A tryptophan, set in a helix among other nonpolar side chains, marked the binding site on the target, a tetratricopeptide repeat protein from Planctomycetia. The binder was an 81-residue minibinder that met this surface with two helices. All structures were computer models, and every effect on binding was predicted from their interfaces, never measured.

Target sequence: MPPRDSTFSPGYDATVRGLRELHRLTVAGRLDSPEADAIRDVTDAPWEALTEVEKKRIAGLSEDLYSMTDPPREPIEEVEDRFLDVIAEILYPSRGHAPDGLLEQLRRWKDELDPALLSYLRGQIWLRTGDLATAALFFKHAFELRPGNKEYFIWYQVTRKAESRERVAALP

Starting binder: MSREEERERRKEEARARNKRRKDEANDKYLVPLMAQFEKIDANPGDEEAEDKGFDLMIETVDAEQEVTFKIYEDRRRELRR

Here is the predicted structure of the unmutated complex.
Amino acid sequence: MPPRDSTFSPGYDATVRGLRELHRLTVAGRLDSPEADAIRDVTDAPWEALTEVEKKRIAGLSEDLYSMTDPPREPIEEVEDRFLDVIAEILYPSRGHAPDGLLEQLRRWKDELDPALLSYLRGQIWLRTGDLATAALFFKHAFELRPGNKEYFIWYQVTRKAESRERVAALP
Amino acid sequence: MSREEERERRKEEARARNKRRKDEANDKYLVPLMAQFEKIDANPGDEEAEDKGFDLMIETVDAEQEVTFKIYEDRRRELRR
């Protein structure tokens, strides 16, 4: 598993955690709840501490997480040739493309890629940043959309277990 | 055999080759990993089994990702001809 980038602003982890909690509540149908309001309230100050680059990444993450609660799009069985270079860069980086640029490219293609593949590729990008909890959410969605896909299943399981081991190791 | 028939034959051969690659990786890595998961489930609290399972998960992920990369890379090279 790639190591986590340690140079983020002081509000970054708290803001991303807030987005993940809001996503959990959205899936549970509780987005318009006092619990969701409390998360929004405690996330305001950490958000204000972020750089513009970080705010843009987190705004994009919010959009990507929200897209996973929409009704599923129809599966697309074939990958068009024009997507192959970016998919290869996501899966086996050769040029060190920045995660934010790859995520933006995927958003441009959000209606043209198989929805399970889209979530899987997002999971791979977030894994590369070292954010295992966020990556696991996208891998889980890919697996839910295609439960017979062994690759999606194993990536979800590995990422979830790696995240759990990091949490235990960080306990006092 | 027409050029169109030859192209379709090559596509079917590539699909069969890629299926064999995936089946071979699954047999070598995924099957033993799933057996290790069953051992972990049968022996709660066995840290050695958990550690072995995590190592096998990493090996499986690496092997499956390599096969996926080869499939996409072969297709990309074909298109550049």
């Amino acid at each position: 598993m790639p190591p986590r980038d340690s140079t983020f602003s002081p509000g970054y982890d708290a803001t991303v955690r807030g987005l993940r909690e809001l996503h959990r509540l959205t899936v549970a149908g509780r987005l318009d709840s006092p619990e969701a309001d409390a998360i929004r309230d405690v996330t305001d100050a950490p958000w204000e501490a972020l750089t513009e680059v970080e705010k843009k990444r987190i705004a994009g993450l919010s959009e990507d997480l929200y897209s996973m609660t929409d009704p599923p799009r129809e599966p697309i069985e074939e990958v068009e040739d024009r997507f192959l270079d970016v998919i290869a860069e996501i899966l086996y980086p050769s040029r060190g493309h920045a995660p934010d640029g790859l995520l933006e490219q995927l958003r441009r293609w959000k209606d043209e890629l198989d929805p399970a593949l889209l979530s899987y590729l997002r999971g791979q990008i977030w894994l590369r940043t070292g954010d295992l909890a966020t990556a696991a959410l996208f891998f889980k969605h890919a697996f839910e959309l295609r439960p017979g896909n062994k690759e999606y299943f194993i990536w979800y399981q590995v990422t979830r277990k790696a995240e759990s081991r990091e949490r235990v190791a960080a306990l006092p | 055999m027409s050029r169109e028939e030859e192209r379709e034959r090559r596509k079917e051969e590539a699909r069969a080759r890629n299926k064999r690659r995936k089946d071979e990786a699954n047999d070598k890595y995924l099957v033993p990993l799933m057996a290790q998961f069953e051992k972990i489930d049968a022996n709660p609290g066995d840290e050695e089994a958990e550690d072995k399972g995590f190592d096998l998960m990493i090996e499986t992920v690496d092997a499956e990702q390599e096969v996926t990369f080869k499939i996409y890379e072969d297709r990309r090279r074909e298109l550049r001809r």

The binder's first helix lay against target Lys150, Glu151, Phe153 and Ile154. Its second ran from target Arg165, past Trp155 and Tyr92, to Asp81. Each design made one substitution in the parent sequence, the best binder up to that point, and was compared with it.

## Lysine 22 to tyrosine

Binder Lys22, in the first helix, formed a salt bridge with target Glu151. With tyrosine there, predicted affinity hardly moved. The ring found no stable partner, suggesting that the bridge had contributed little. The parent was kept.

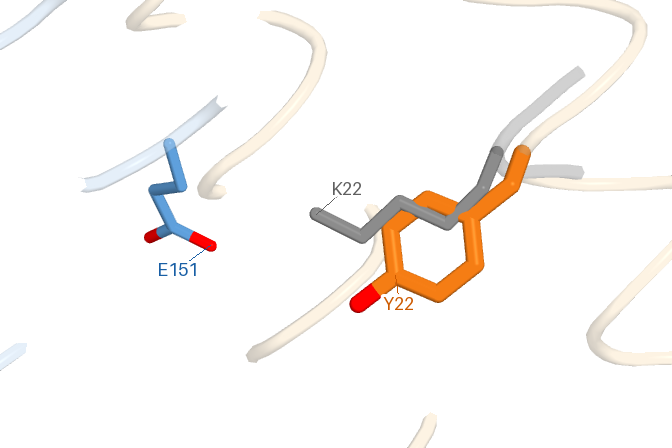
Lysine 22 to tyrosine near Glu151, with the old side chain gray, the new one orange and the target blue. Here and below, any dashes link polar atoms that lie close in one sampled model; the description keeps to bonds found in a majority of the models.

## Phenylalanine 69 to leucine

In the second helix, binder Phe69 rested against target Tyr92. The leucine design ranked level with the parent and was not adopted. Leucine touched both Tyr92 and Leu91, so an aliphatic side chain apparently served as well as a ring.

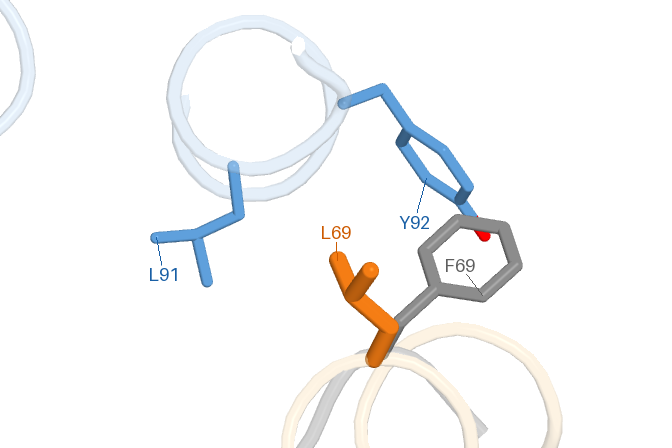
Phenylalanine 69 to leucine, with target Leu91 and Tyr92.

## Methionine 34 to serine

Binder Met34 reached from the first helix to target Phe153. Serine made predicted binding weaker. It touched Ile154 instead, and was probably too short and polar to cover the aromatic ring.

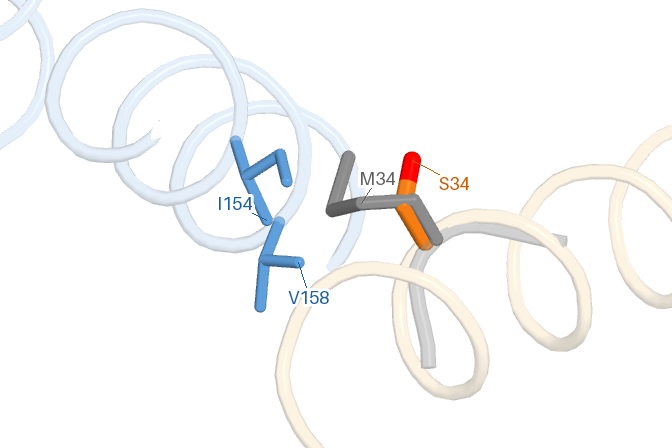
Methionine 34 to serine, overlaid on the new pose, with target Ile154 and Val158.

## Glutamate 50 to arginine

Binder Glu50, in the second helix, only grazed target Arg165. Predicted affinity fell with the charge reversed. Arginine made no lasting contact, and may have been unwelcome near the target's positive charge.

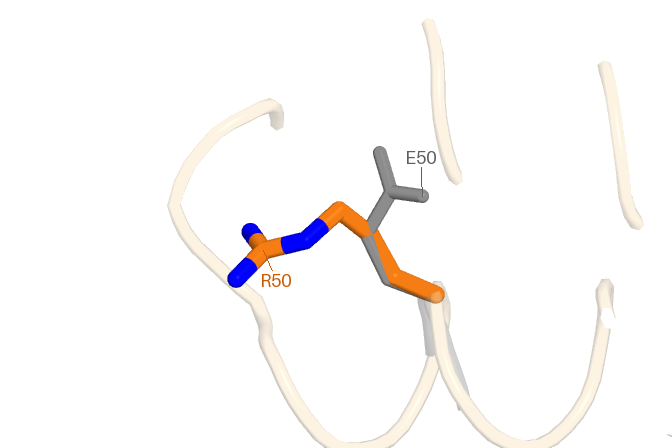
Glutamate 50 to arginine, overlaid on the new pose.

## Methionine 57 to leucine

Binder Met57 lay against target Val158 and Lys161. The modelled interface was about as good with leucine, and the parent stood. The binder shifted, bringing leucine onto Trp155 and breaking the salt bridge from binder Asp51 to target Arg165. Gains and losses seemingly cancelled.

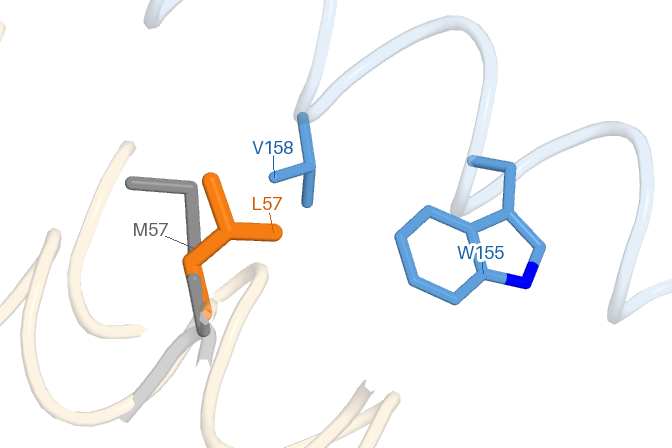
Methionine 57 to leucine, overlaid on the new pose, with target Trp155 and Val158.

## Glutamate 64 to tyrosine

Midway along the second helix, binder Glu64 made marginal contact with target Glu151. Predicted affinity rose sharply, and the tyrosine design became the parent sequence. In a shifted pose, Tyr64 hydrogen-bonded to Glu151 and packed against both it and Trp155. The substitution probably relieved repulsion between two acids while adding a broad surface for burial.

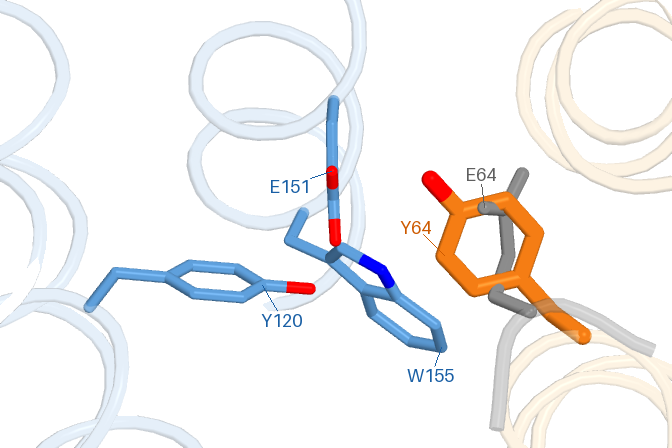
Glutamate 64 to tyrosine, overlaid on the new pose, with target Tyr120, Glu151 and Trp155.

## Aspartate 62 to isoleucine

In the new parent, binder Asp62 paired with target Arg128. Isoleucine left predicted binding essentially unchanged and was not retained. It had no steady partner, and the first helix rearranged its contacts as the binder moved. This salt bridge, too, seemed dispensable.

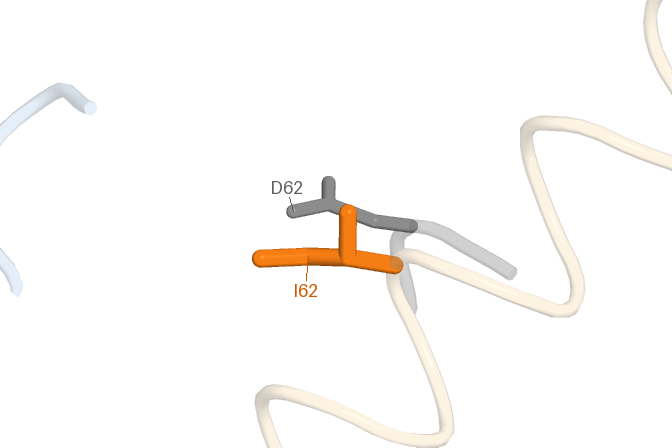
Aspartate 62 to isoleucine, overlaid on the new pose.

## Threonine 68 to asparagine

Binder Thr68, a helical turn beyond Tyr64, now leaned on target Leu91. The asparagine design ranked higher and was carried forward. Asn68 hydrogen-bonded to target Glu151, while a change of pose brought binder Leu33 and Phe37 onto Ile154. An amide suits a carboxylate partner, although the repacking may also have helped.

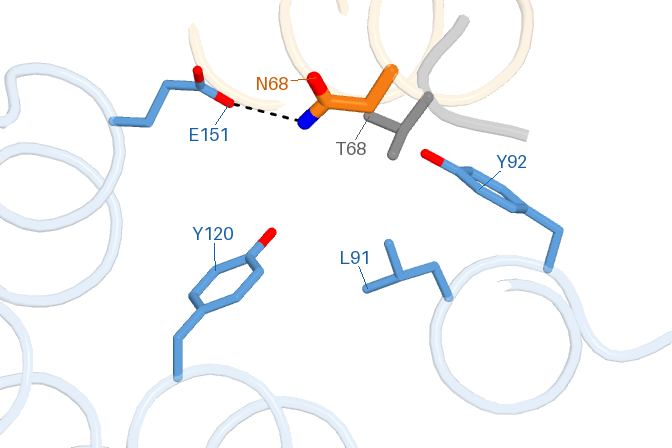
Threonine 68 to asparagine, with target Leu91, Tyr92, Tyr120 and Glu151.

## Leucine 79 to glutamate

Near the end of the second helix, binder Leu79 sat against target Asp81. The modelled interface deteriorated severely. Glutamate kept the contact but placed one negative charge beside another, the likely cause.

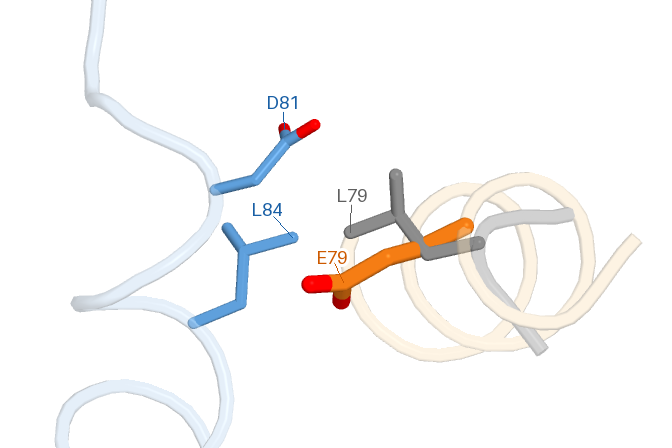
Leucine 79 to glutamate, with target Asp81 and Leu84.

## Lysine 11 to arginine

Binder Lys11, early in the first helix, had no consistent contact with the target. Arginine lowered predicted affinity. It nevertheless formed a salt bridge with target Asp81, and binder Arg15 gained one with Glu78. Farther away, binder Phe54 left Val158 and Met57 left Ile154, so the new ion pairs perhaps failed to offset lost packing.

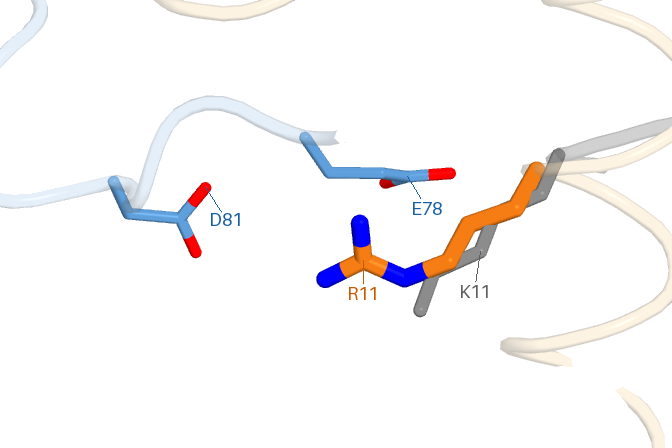
Lysine 11 to arginine, with target Glu78 and Asp81.

## Phenylalanine 69 to histidine

Binder Phe69 still rested on target Tyr92. Predicted binding was much weaker with histidine. The new ring also met Tyr92, but binder Gln65 lost its hydrogen bond to target Tyr120. Since leucine had been tolerated in an earlier parent, this position probably needed hydrophobicity more than aromaticity.

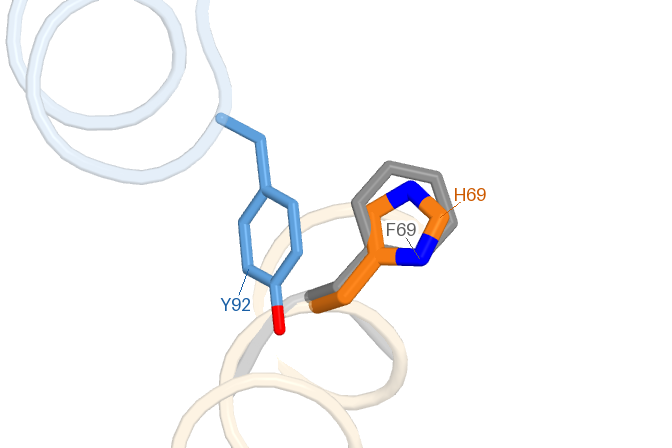
Phenylalanine 69 to histidine, with target Tyr92.

## Isoleucine 58 to valine

Binder Ile58, in the second helix, touched target Val158. The valine design ranked far lower. One carbon shorter, valine no longer held that contact, and binder Leu33, Phe37 and Phe54 also lost packing against Ile154 or Val158. The extra reach may have steadied the whole nonpolar cluster.

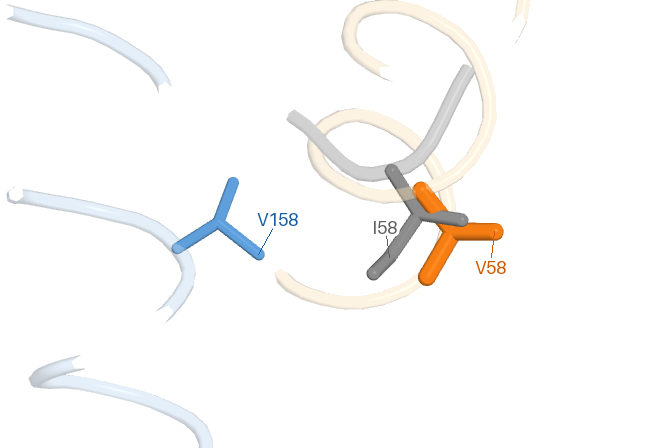
Isoleucine 58 to valine, with target Val158.

## Arginine 75 to tyrosine

Binder Arg75 formed a salt bridge with target Asp81, hydrogen-bonded to the Val79 backbone and lay along Leu84. Predicted affinity dropped steeply. Tyrosine merely brushed Glu78, and the binder shifted. A neutral, rigid ring apparently could not replace a long cation that served three partners.

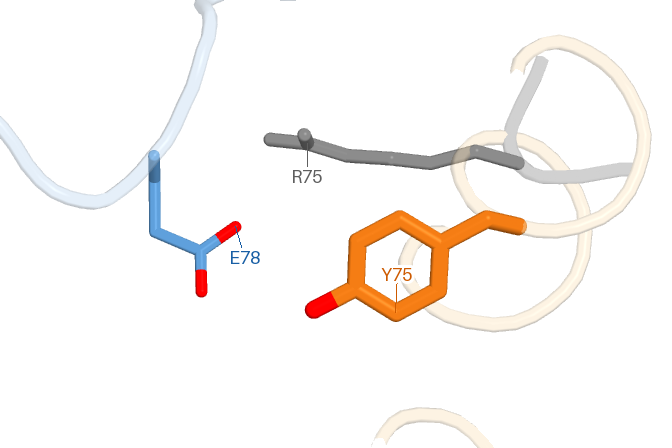
Arginine 75 to tyrosine, overlaid on the new pose, with target Glu78.

## Leucine 30 to phenylalanine

In the first helix, binder Leu30 contacted target Lys150 and Ile154. The modelled interface improved, making this design the parent sequence. Phe30 kept both partners, while binder Met34 and Phe37 settled onto Phe153 and Asn26 onto Lys150. The larger ring probably seated the helix better, despite the loss of the Lys22 salt bridge.

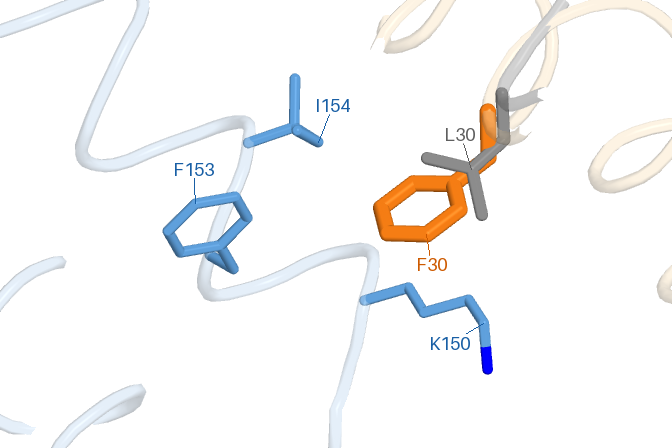
Leucine 30 to phenylalanine, with target Lys150, Phe153 and Ile154.

## Glutamine 65 to leucine

Binder Gln65 packed against target Tyr92 and Trp155, with a hydrogen bond to Tyr120 and a backbone one to Tyr92. Predicted affinity stayed much the same, and glutamine was retained. Leucine preserved everything except the Tyr120 bond, suggesting that packing mattered more here than the amide.

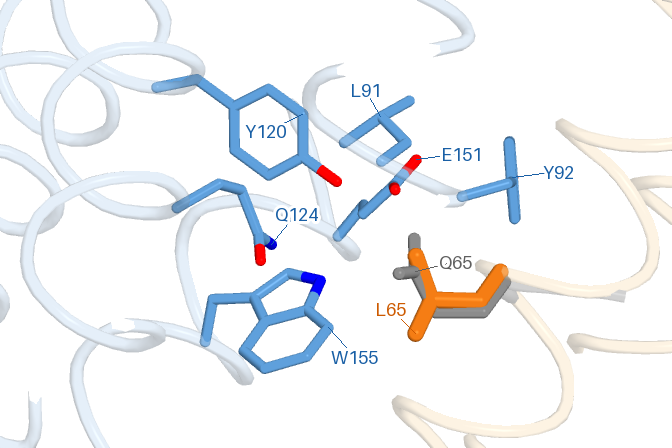
Glutamine 65 to leucine, with target Leu91, Tyr92, Tyr120, Gln124, Glu151 and Trp155.

## The resulting binder

The best design combined glutamate 64 to tyrosine, threonine 68 to asparagine and leucine 30 to phenylalanine. It ranked far above the starting binder, and its interface was predicted with confidence. In this model, Tyr64 packed against target Lys150 and Glu151, and Asn68 supplied the hydrogen bond to Glu151.

Final binder: MSREEERERRKEEARARNKRRKDEANDKYFVPLMAQFEKIDANPGDEEAEDKGFDLMIETVDAYQEVNFKIYEDRRRELRR

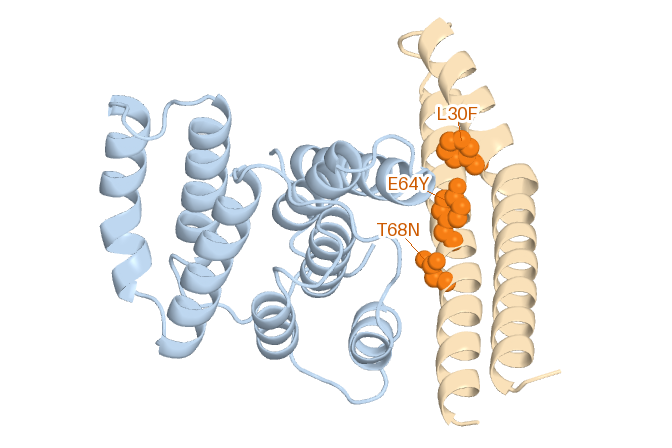
The final complex, with the target pale blue, the binder pale orange and the substituted side chains as orange spheres.

## What the target favored

The predictions favored ample nonpolar side chains over target Phe153, Ile154, Trp155 and Val158: phenylalanine at binder position 30, methionine at 34 and isoleucine at 58. Binder Phe54, Val61 and Tyr72 also carried packing but were never varied. Around target Glu151, the models preferred neutral hydrogen-bond donors, tyrosine at binder position 64 and asparagine at 68. Target Tyr92 called for a hydrophobic partner at 69, and Asp81 for arginine at 75. Leucine was tolerated at binder positions 57, 65 and 69.

The predictions argued against placing acids beside target Asp81 or Glu151, reversing the charge of binder Glu50, shortening residues 34 or 58, or making residue 69 polar. Salt bridges were a poor guide on their own: those from binder positions 22 and 62 could be removed with little predicted effect, and the arginine that added one at position 11 made predicted binding weaker.